Target, dihydrofolate reductase from the Parcubacteria group (possibly a single domain): MLKGKIVKISYASPVCTQDGKSVIGKNGDMPWRGKVPSDMKRFVELTVGHSVVMGRKTWDSIPFKFRPLPNRQNIVLTRNPQFTIENSGVIVAHSLEEAVQQAKSETVWIIGGAEIYALALPVTDFLHTTILYEKFEGDAFFPKYNLSDWMNIYFKRFKAGEAGAEKDTINSGYLIFKRK

Starting design, a 93-residue minibinder: MSKKIKVDNLIVDLKKKEVKGKDAELLHFEIQDAVGLVQVNFEGQPLAFLVIEKDDKVLVILIPGMKIDKNIRIKAEKVGDKKYKVRITKEVN

Co-folded model of the target and the binder:
Amino acid sequence: MLKGKIVKISYASPVCTQDGKSVIGKNGDMPWRGKVPSDMKRFVELTVGHSVVMGRKTWDSIPFKFRPLPNRQNIVLTRNPQFTIENSGVIVAHSLEEAVQQAKSETVWIIGGAEIYALALPVTDFLHTTILYEKFEGDAFFPKYNLSDWMNIYFKRFKAGEAGAEKDTINSGYLIFKRK
Amino acid sequence: MSKKIKVDNLIVDLKKKEVKGKDAELLHFEIQDAVGLVQVNFEGQPLAFLVIEKDDKVLVILIPGMKIDKNIRIKAEKVGDKKYKVRITKEVN
């Protein structure tokens, strides 16, 4: 918890080898784009009505017609004091503390990328993890953490083509971890 | 001659809802839709993984982002109906 707000991370990562990295992106995009509509739907449902915090690379990766993300207070965190966003109602913050303090909602969602996840993880109260049951190569990775600090409080499997994942083409699992 | 390997064989039984091992400390075990979520402490390393059967083969999926000692290896095989042997090894020294 930071500045009296509940801090949550949402991310998706494919299966990896035991000594592999947890891929979250490639070339500024998700290699699994379009393959897990259930995960995208869940992301929207979780975040609508709340403040979302993202880095500049994640902001730039959102298609222009969906930027800012609708029905959510968009906060872009950057170290560049000269960076501005015009005509959007988007807040630009220069520290995680500032971003969370300016959030209008009681829950603040951290939605990426890798640098922002790493910055937020020490103060994050919940991890909402989607595991994709396929391998994908990437160049952006979720930060390493000690799982002993976290308790699983929810787990659900999504099988492609079945209820809740009717248009998915790959299987996935969804987990919620609460900080102990 | 100087290498030592610590081993535990966890028997994960989804029908009996239990995990049995020799030296690993069981921290959490939960079953959802025929998938086992197993958390143990083995040789000072907390580990968490999913055990999933697909086409009579067993997959072990590590939780993303988990720190794991590079000298630890995990593999699994099916040893019965909804019953799996998960072998955890750690090379020490």

The site on the target combined strand residues such as Tyr11, Ile131, Phe155, Leu175 and Phe177 with a loop around Tyr145 and the helical Leu147 and Ser148. The binder met it with several strands and a loop spanning residues 63 to 67. All structures and binding effects described here were computed, and none is an experimental result. Each variant carried one mutation in the binder and was compared with the reference, the best design up to that point.

## Variant 1: Glu30 to Phe

The binder's Glu30, on strand 3, only grazed the target's Asn152. Changing it to Phe brought a large predicted loss. The variant could not be placed reliably on the target, possibly because a bulky, rigid ring did not fit where the flexible acid had been.

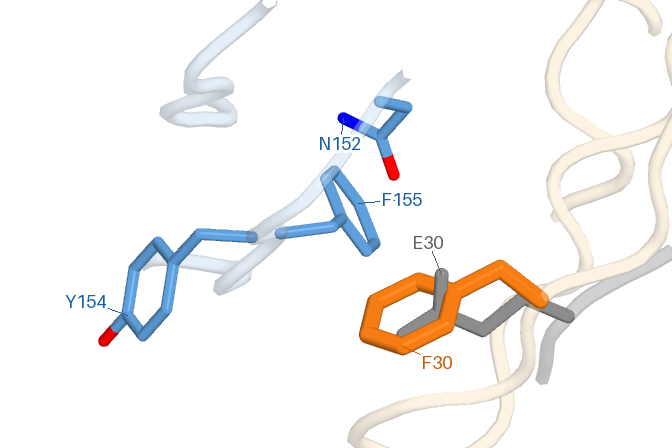
Glu30 to Phe near Asn152, Tyr154 and Phe155, with the old side chain in gray, the new one in orange and target residues in blue. Throughout, dashed lines are the polar contacts of just the one model drawn; the description keeps to bonds found in a majority of the models.

## Variant 2: Glu30 to Asp

The same Glu30, marginally in touch with Asn152, was shortened to Asp. Predicted affinity was essentially unchanged, and the starting design remained the reference. Asp30 had no lasting target contact, while the binder's His28 replaced its Gln32 against the target's Phe155. Keeping the charge without adding bulk probably made the mutation tolerable.

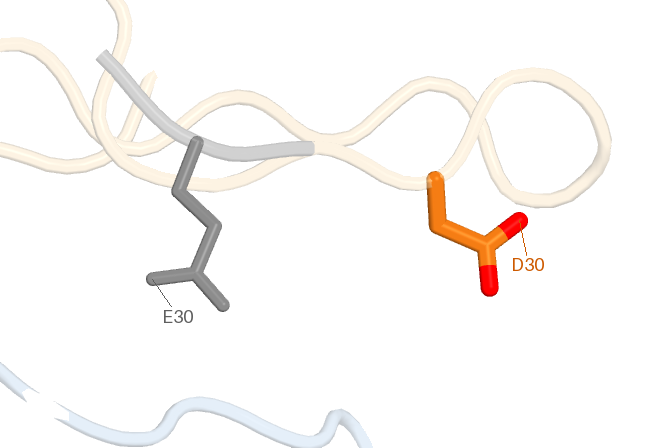
Glu30 to Asp, with the old binder overlaid on the new pose and no target residue near enough to draw.

## Variant 3: Gln32 to Asn

Gln32, in a binder loop, rested against the target's Phe155. With Asn there, the modelled interface improved, and this variant became the reference. Asn32 itself held no stable contact. Instead, the binder's His28 met Phe155, and its Asp33 exchanged packing against the target's Arg157 for a salt bridge with Lys159. The shorter amide may have helped indirectly, by letting its neighbours settle differently.

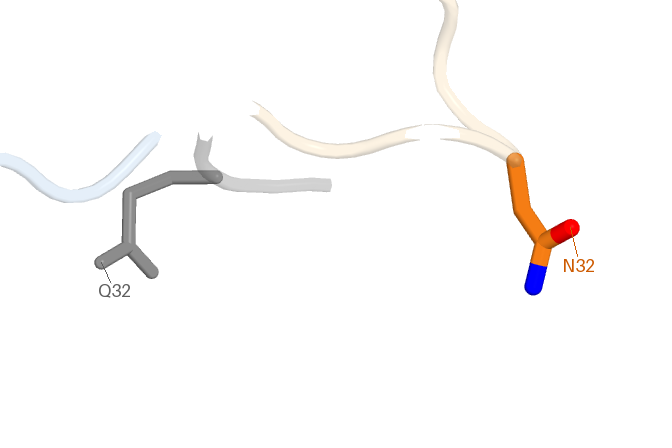
Gln32 to Asn, with the old binder overlaid on the new pose and no target residue within drawing range.

## Variant 4: Leu27 to Phe

Leu27, on binder strand 3, brushed the target's Asn152. The Phe variant ranked far worse and yielded no dependable model of the complex. So slight a contact does not explain the loss, though the larger ring may have crowded the binder's own fold.

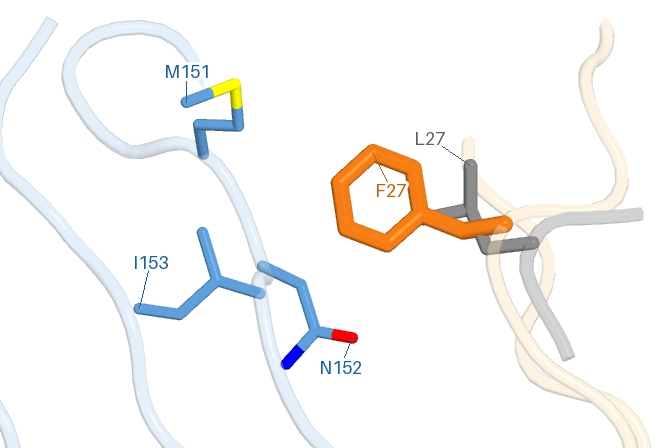
Leu27 to Phe beside the target's Met151, Asn152 and Ile153.

## Variant 5: Pro64 to Phe

The binder's loop residue Pro64 nestled against the target's Ser13, Thr129 and Ile131, and its backbone hydrogen-bonded to Tyr11 and Tyr145. Mutation to Phe was predicted to impair binding severely. The binding arrangement became uncertain, which suggested that this enclosed spot needed proline's compact size, its restraint on the backbone, or both.

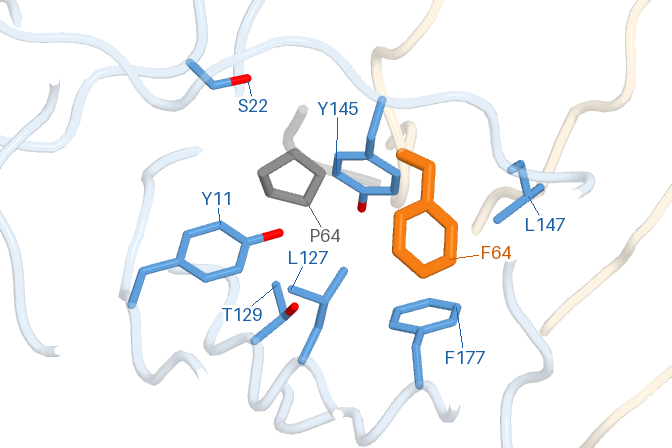
Pro64 to Phe, with the variant overlaid on the earlier design's pose among target residues including Tyr11, Thr129, Tyr145 and Phe177.

## Variant 6: Pro64 to Ile

Pro64, with the same packing and backbone hydrogen bonds, was next changed to Ile. Predicted affinity fell sharply, and no trustworthy placement emerged. Since an aliphatic replacement fared as poorly as an aromatic one, hydrophobicity alone seemed insufficient. Proline's ring probably shaped the loop for its hydrogen bonds.

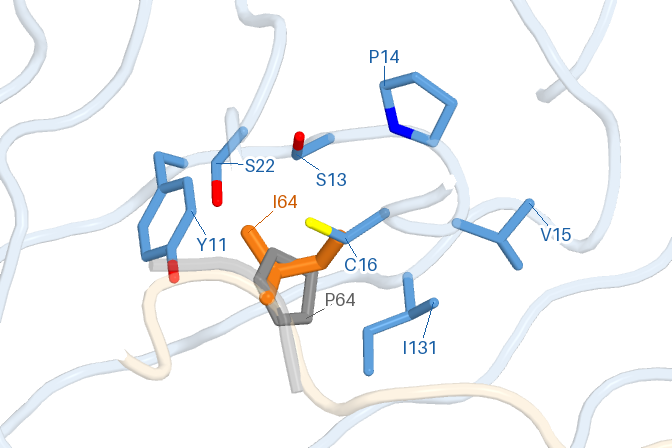
Pro64 to Ile among target residues including Tyr11, Ser13, Ser22 and Ile131.

## Variant 7: Ile63 to Leu

Ile63, in the same binder loop, lay against the target's Phe177. Substituting its isomer Leu made the modelled interface deteriorate greatly. Leu63 still reached Phe177, and the binder's His28 gained contact with Tyr154, but Pro64 lost its backbone hydrogen bond to the target's Tyr11. Moving the side-chain branch away from the backbone may have shifted the loop.

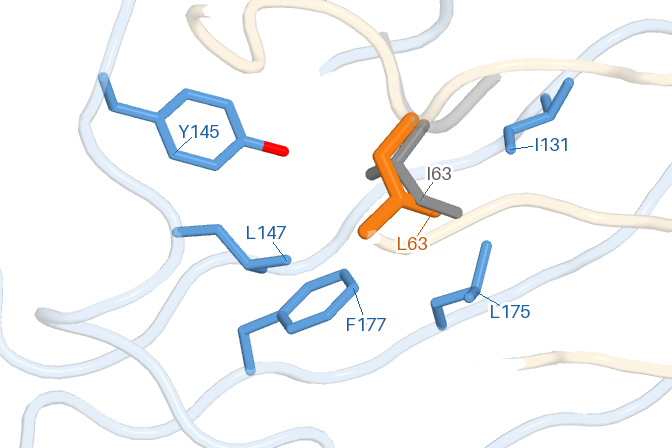
Ile63 to Leu with the target's Ile131, Tyr145, Leu147, Leu175 and Phe177.

## Variant 8: Leu62 to Ser

Leu62, on binder strand 6, leaned on the target's Gln18. The Ser variant ranked about level with the reference and was not kept. Ser62 only skimmed Gln18, so a large nonpolar group against that polar residue apparently added little. Elsewhere, the binder's Asp33 lost its salt bridge to Lys159, returned to Arg157 and came near the target's like-charged Glu162.

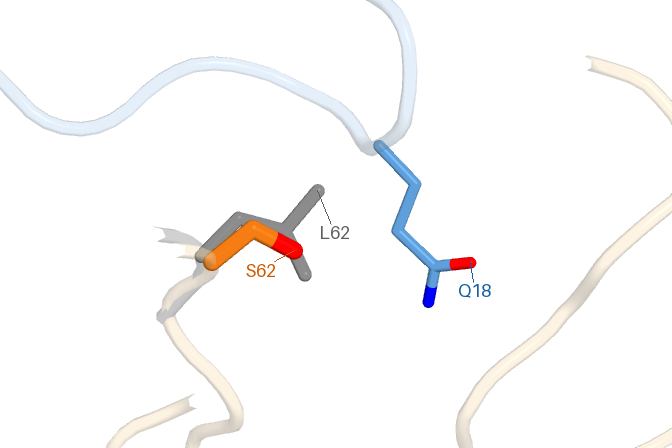
Leu62 to Ser next to the target's Gln18.

## Variant 9: Gly65 to Gln

The backbone of the binder's Gly65 hydrogen-bonded to the target's Ser22 and to the backbone of Tyr145. Introducing Gln produced a steep predicted loss, leaving the binder without a well-defined position. Glycine permits close approach and unusual backbone angles, and a side chain probably interfered with one or both.

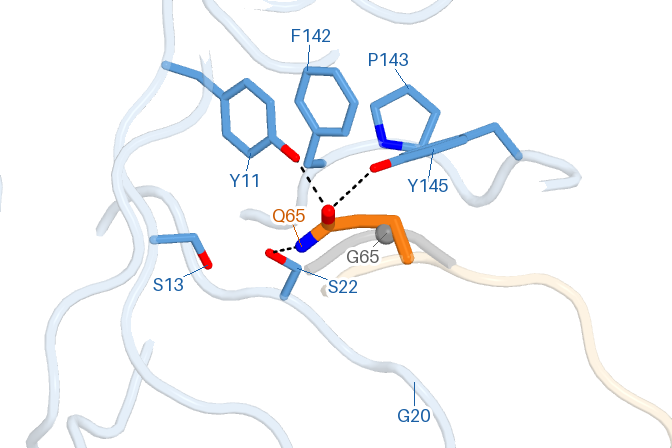
Gly65 to Gln among target residues including Tyr11, Ser22, Phe142 and Tyr145.

## Variant 10: Val38 to Ile

Val38, on binder strand 4, had no persistent contact with the target. Enlarging it to Ile left predicted affinity about the same, and the reference stood. Ile38 also stayed clear of the target, although the binder's Asp33 regained contact with Arg157. A conservative change away from the interface presumably had little to alter.

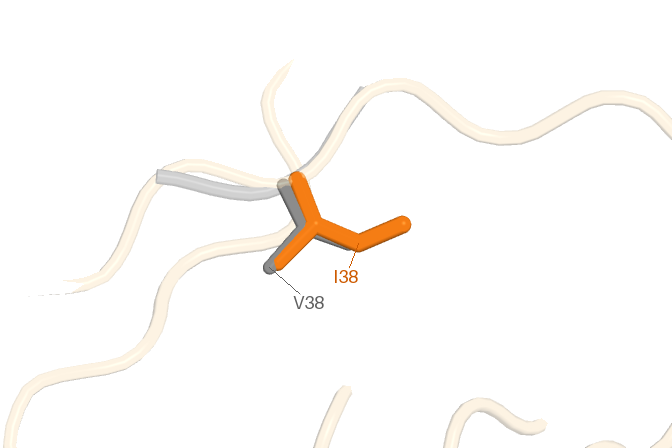
Val38 to Ile, with no target residue close enough to show.

## Variant 11: Lys67 to Met

The binder's Lys67 ran along the target's Lys144, Tyr145 and Asn146, with a backbone-to-backbone hydrogen bond to Tyr145. Mutation to Met was predicted to impair binding. Met67 preserved all these contacts, so they did not account for the loss. Elsewhere, the binder's Asn32 engaged the target's Phe155, Lys156 and Arg157, while His28 left Phe155 and Ile74 lost its backbone hydrogen bond to Gln18. Lysine's charged tip may have suited these polar surroundings better.

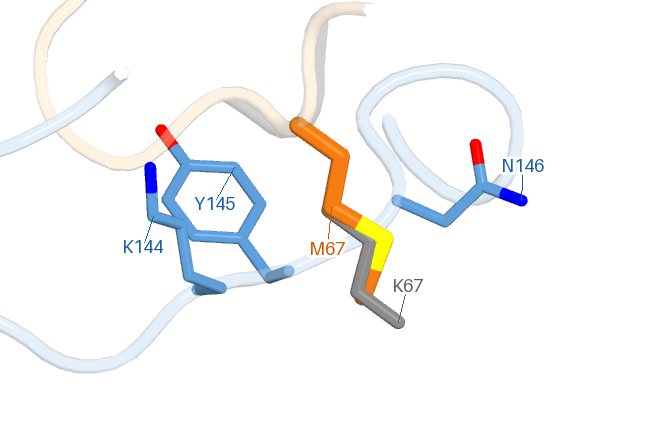
Lys67 to Met alongside the target's Lys144, Tyr145 and Asn146.

## Variant 12: Gln39 to Leu

Gln39, on binder strand 4, made only glancing contact with the target's Leu147. The Leu variant ranked far worse, and its placement on the target was unreliable. The original contact offered no clear explanation, but a nearby hydrophobic target residue was evidently not enough to favor Leu.

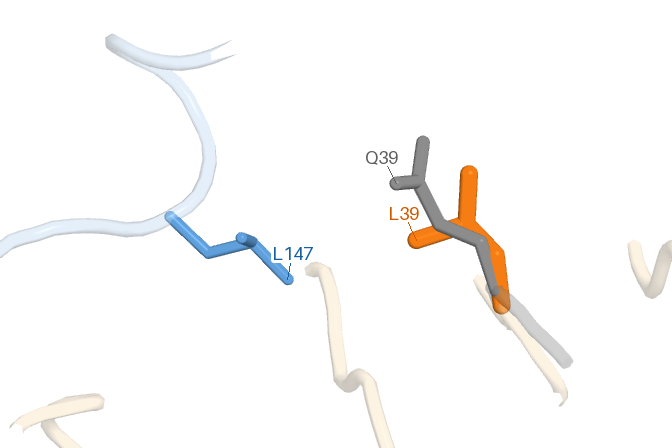
Gln39 to Leu near the target's Leu147.

## Variant 13: Leu37 to Lys

Leu37, also on binder strand 4, sat against the target's Leu175. With Lys in its place, predicted affinity dropped steeply. No credible complex was obtained, probably because the mutation put a charge into a nonpolar contact, where shedding water is costly.

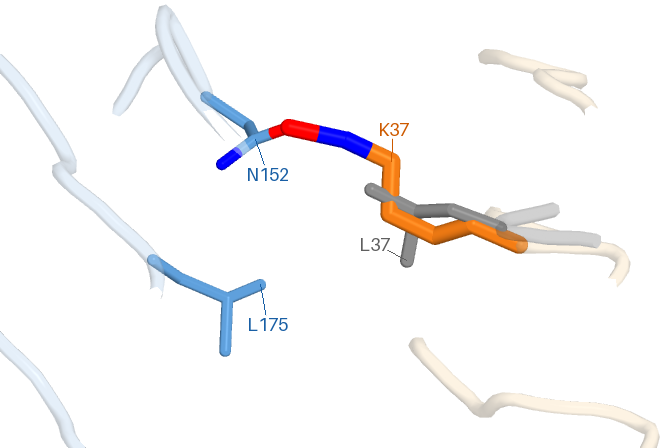
Leu37 to Lys facing the target's Asn152 and Leu175.

## Variant 14: Pro46 to Thr

Pro46, on binder strand 5, touched the target's Ser148. Changing it to Thr gave a predicted gain, and this variant, which also carried Asn32, became the reference. Thr46 contacted both Leu147 and Ser148. Threonine suits strands better than proline, and its methyl and hydroxyl groups plausibly matched this mixed surface.

The binder's Asn32 also met the target's Phe155 and Lys156 and hydrogen-bonded to the Arg157 backbone, while the His28 contact with Phe155 and the Asp33 salt bridge disappeared. Much the same shift had accompanied a loss in variant 11, so it was a doubtful source of the gain.

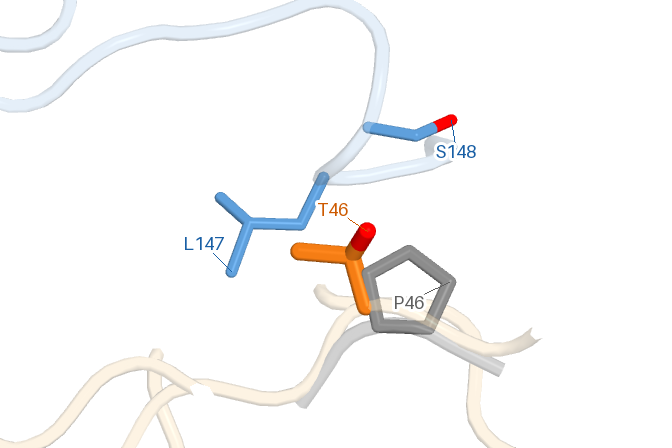
Pro46 to Thr against the target's Leu147 and Ser148.

## Variant 15: Glu30 to Asp

In the reference carrying Asn32 and Thr46, the binder's Glu30 lay against the target's Phe155. Shortening it to Asp improved the modelled interface, and the mutation was kept. Asp30 made no consistent target contact. The binder's His28 returned to Phe155 and Lys67 gained packing against Tyr145, while Asn32 released Phe155, Lys156 and Arg157. Withdrawing the acid may have made room for His28. This mutation had been neutral in variant 2, so its value appeared to depend on the surrounding sequence.

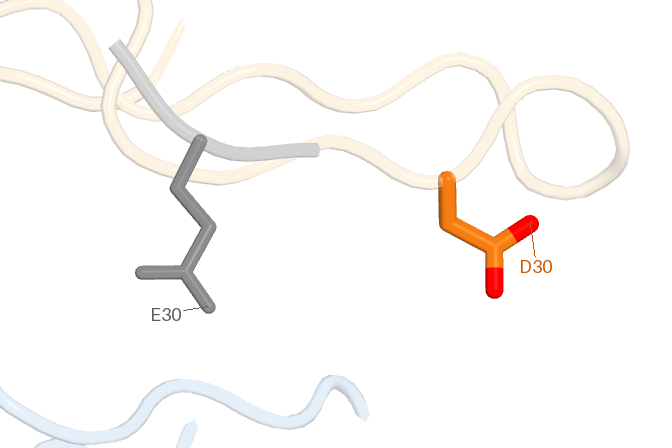
Glu30 to Asp in the later reference, with the old binder overlaid on the new pose and no target residue near enough to draw.

## The final design

The best design combined Gln32 to Asn, Pro46 to Thr and Glu30 to Asp. It ranked far better than the start, and its interface was predicted with confidence.

Final sequence: MSKKIKVDNLIVDLKKKEVKGKDAELLHFDINDAVGLVQVNFEGQTLAFLVIEKDDKVLVILIPGMKIDKNIRIKAEKVGDKKYKVRITKEVN

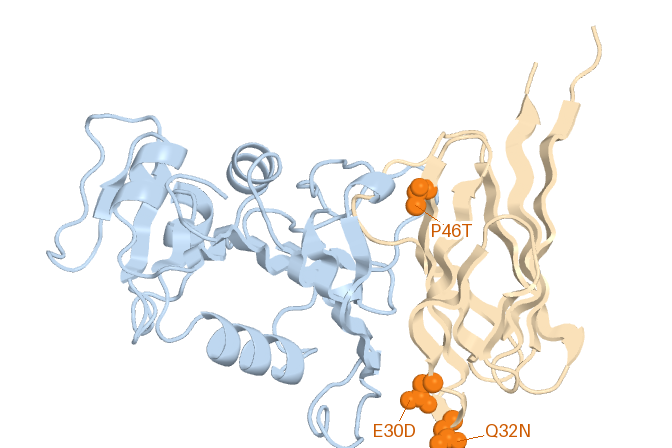
The whole final complex, with the target in pale blue, the binder in pale orange and side chains that differ from the start as orange spheres.

## What this target wants

The predictions favored an intact binder loop: β-branched Ile63 against the target's Phe177, compact Pro64 among Tyr11, Ser13, Thr129 and Ile131, and Gly65 bonding through its backbone to Ser22 and Tyr145. Lys was preferred to Met at position 67.

On the binder's strands, they favored nonpolar Leu37 against the target's Leu175 and small, strand-friendly Thr46 by Leu147 and Ser148. Binder residues Val35, Leu50, Ile52 and Ile61 covered the target's Phe155, Tyr133 and Val15 between them, but were never varied. Short polar residues did best at binder positions 30 and 32, with His28 hydrogen-bonding to the target's Asn152 and lying against Tyr154 and Phe155. Positions 38 and 62 each tolerated the one mutation tried.

The predictions argued against reshaping binder residues 63 to 65, placing a charge at 37, or introducing Phe at 27 or 30 or Leu at 39, even though the original residues at those last three positions hardly reached the target.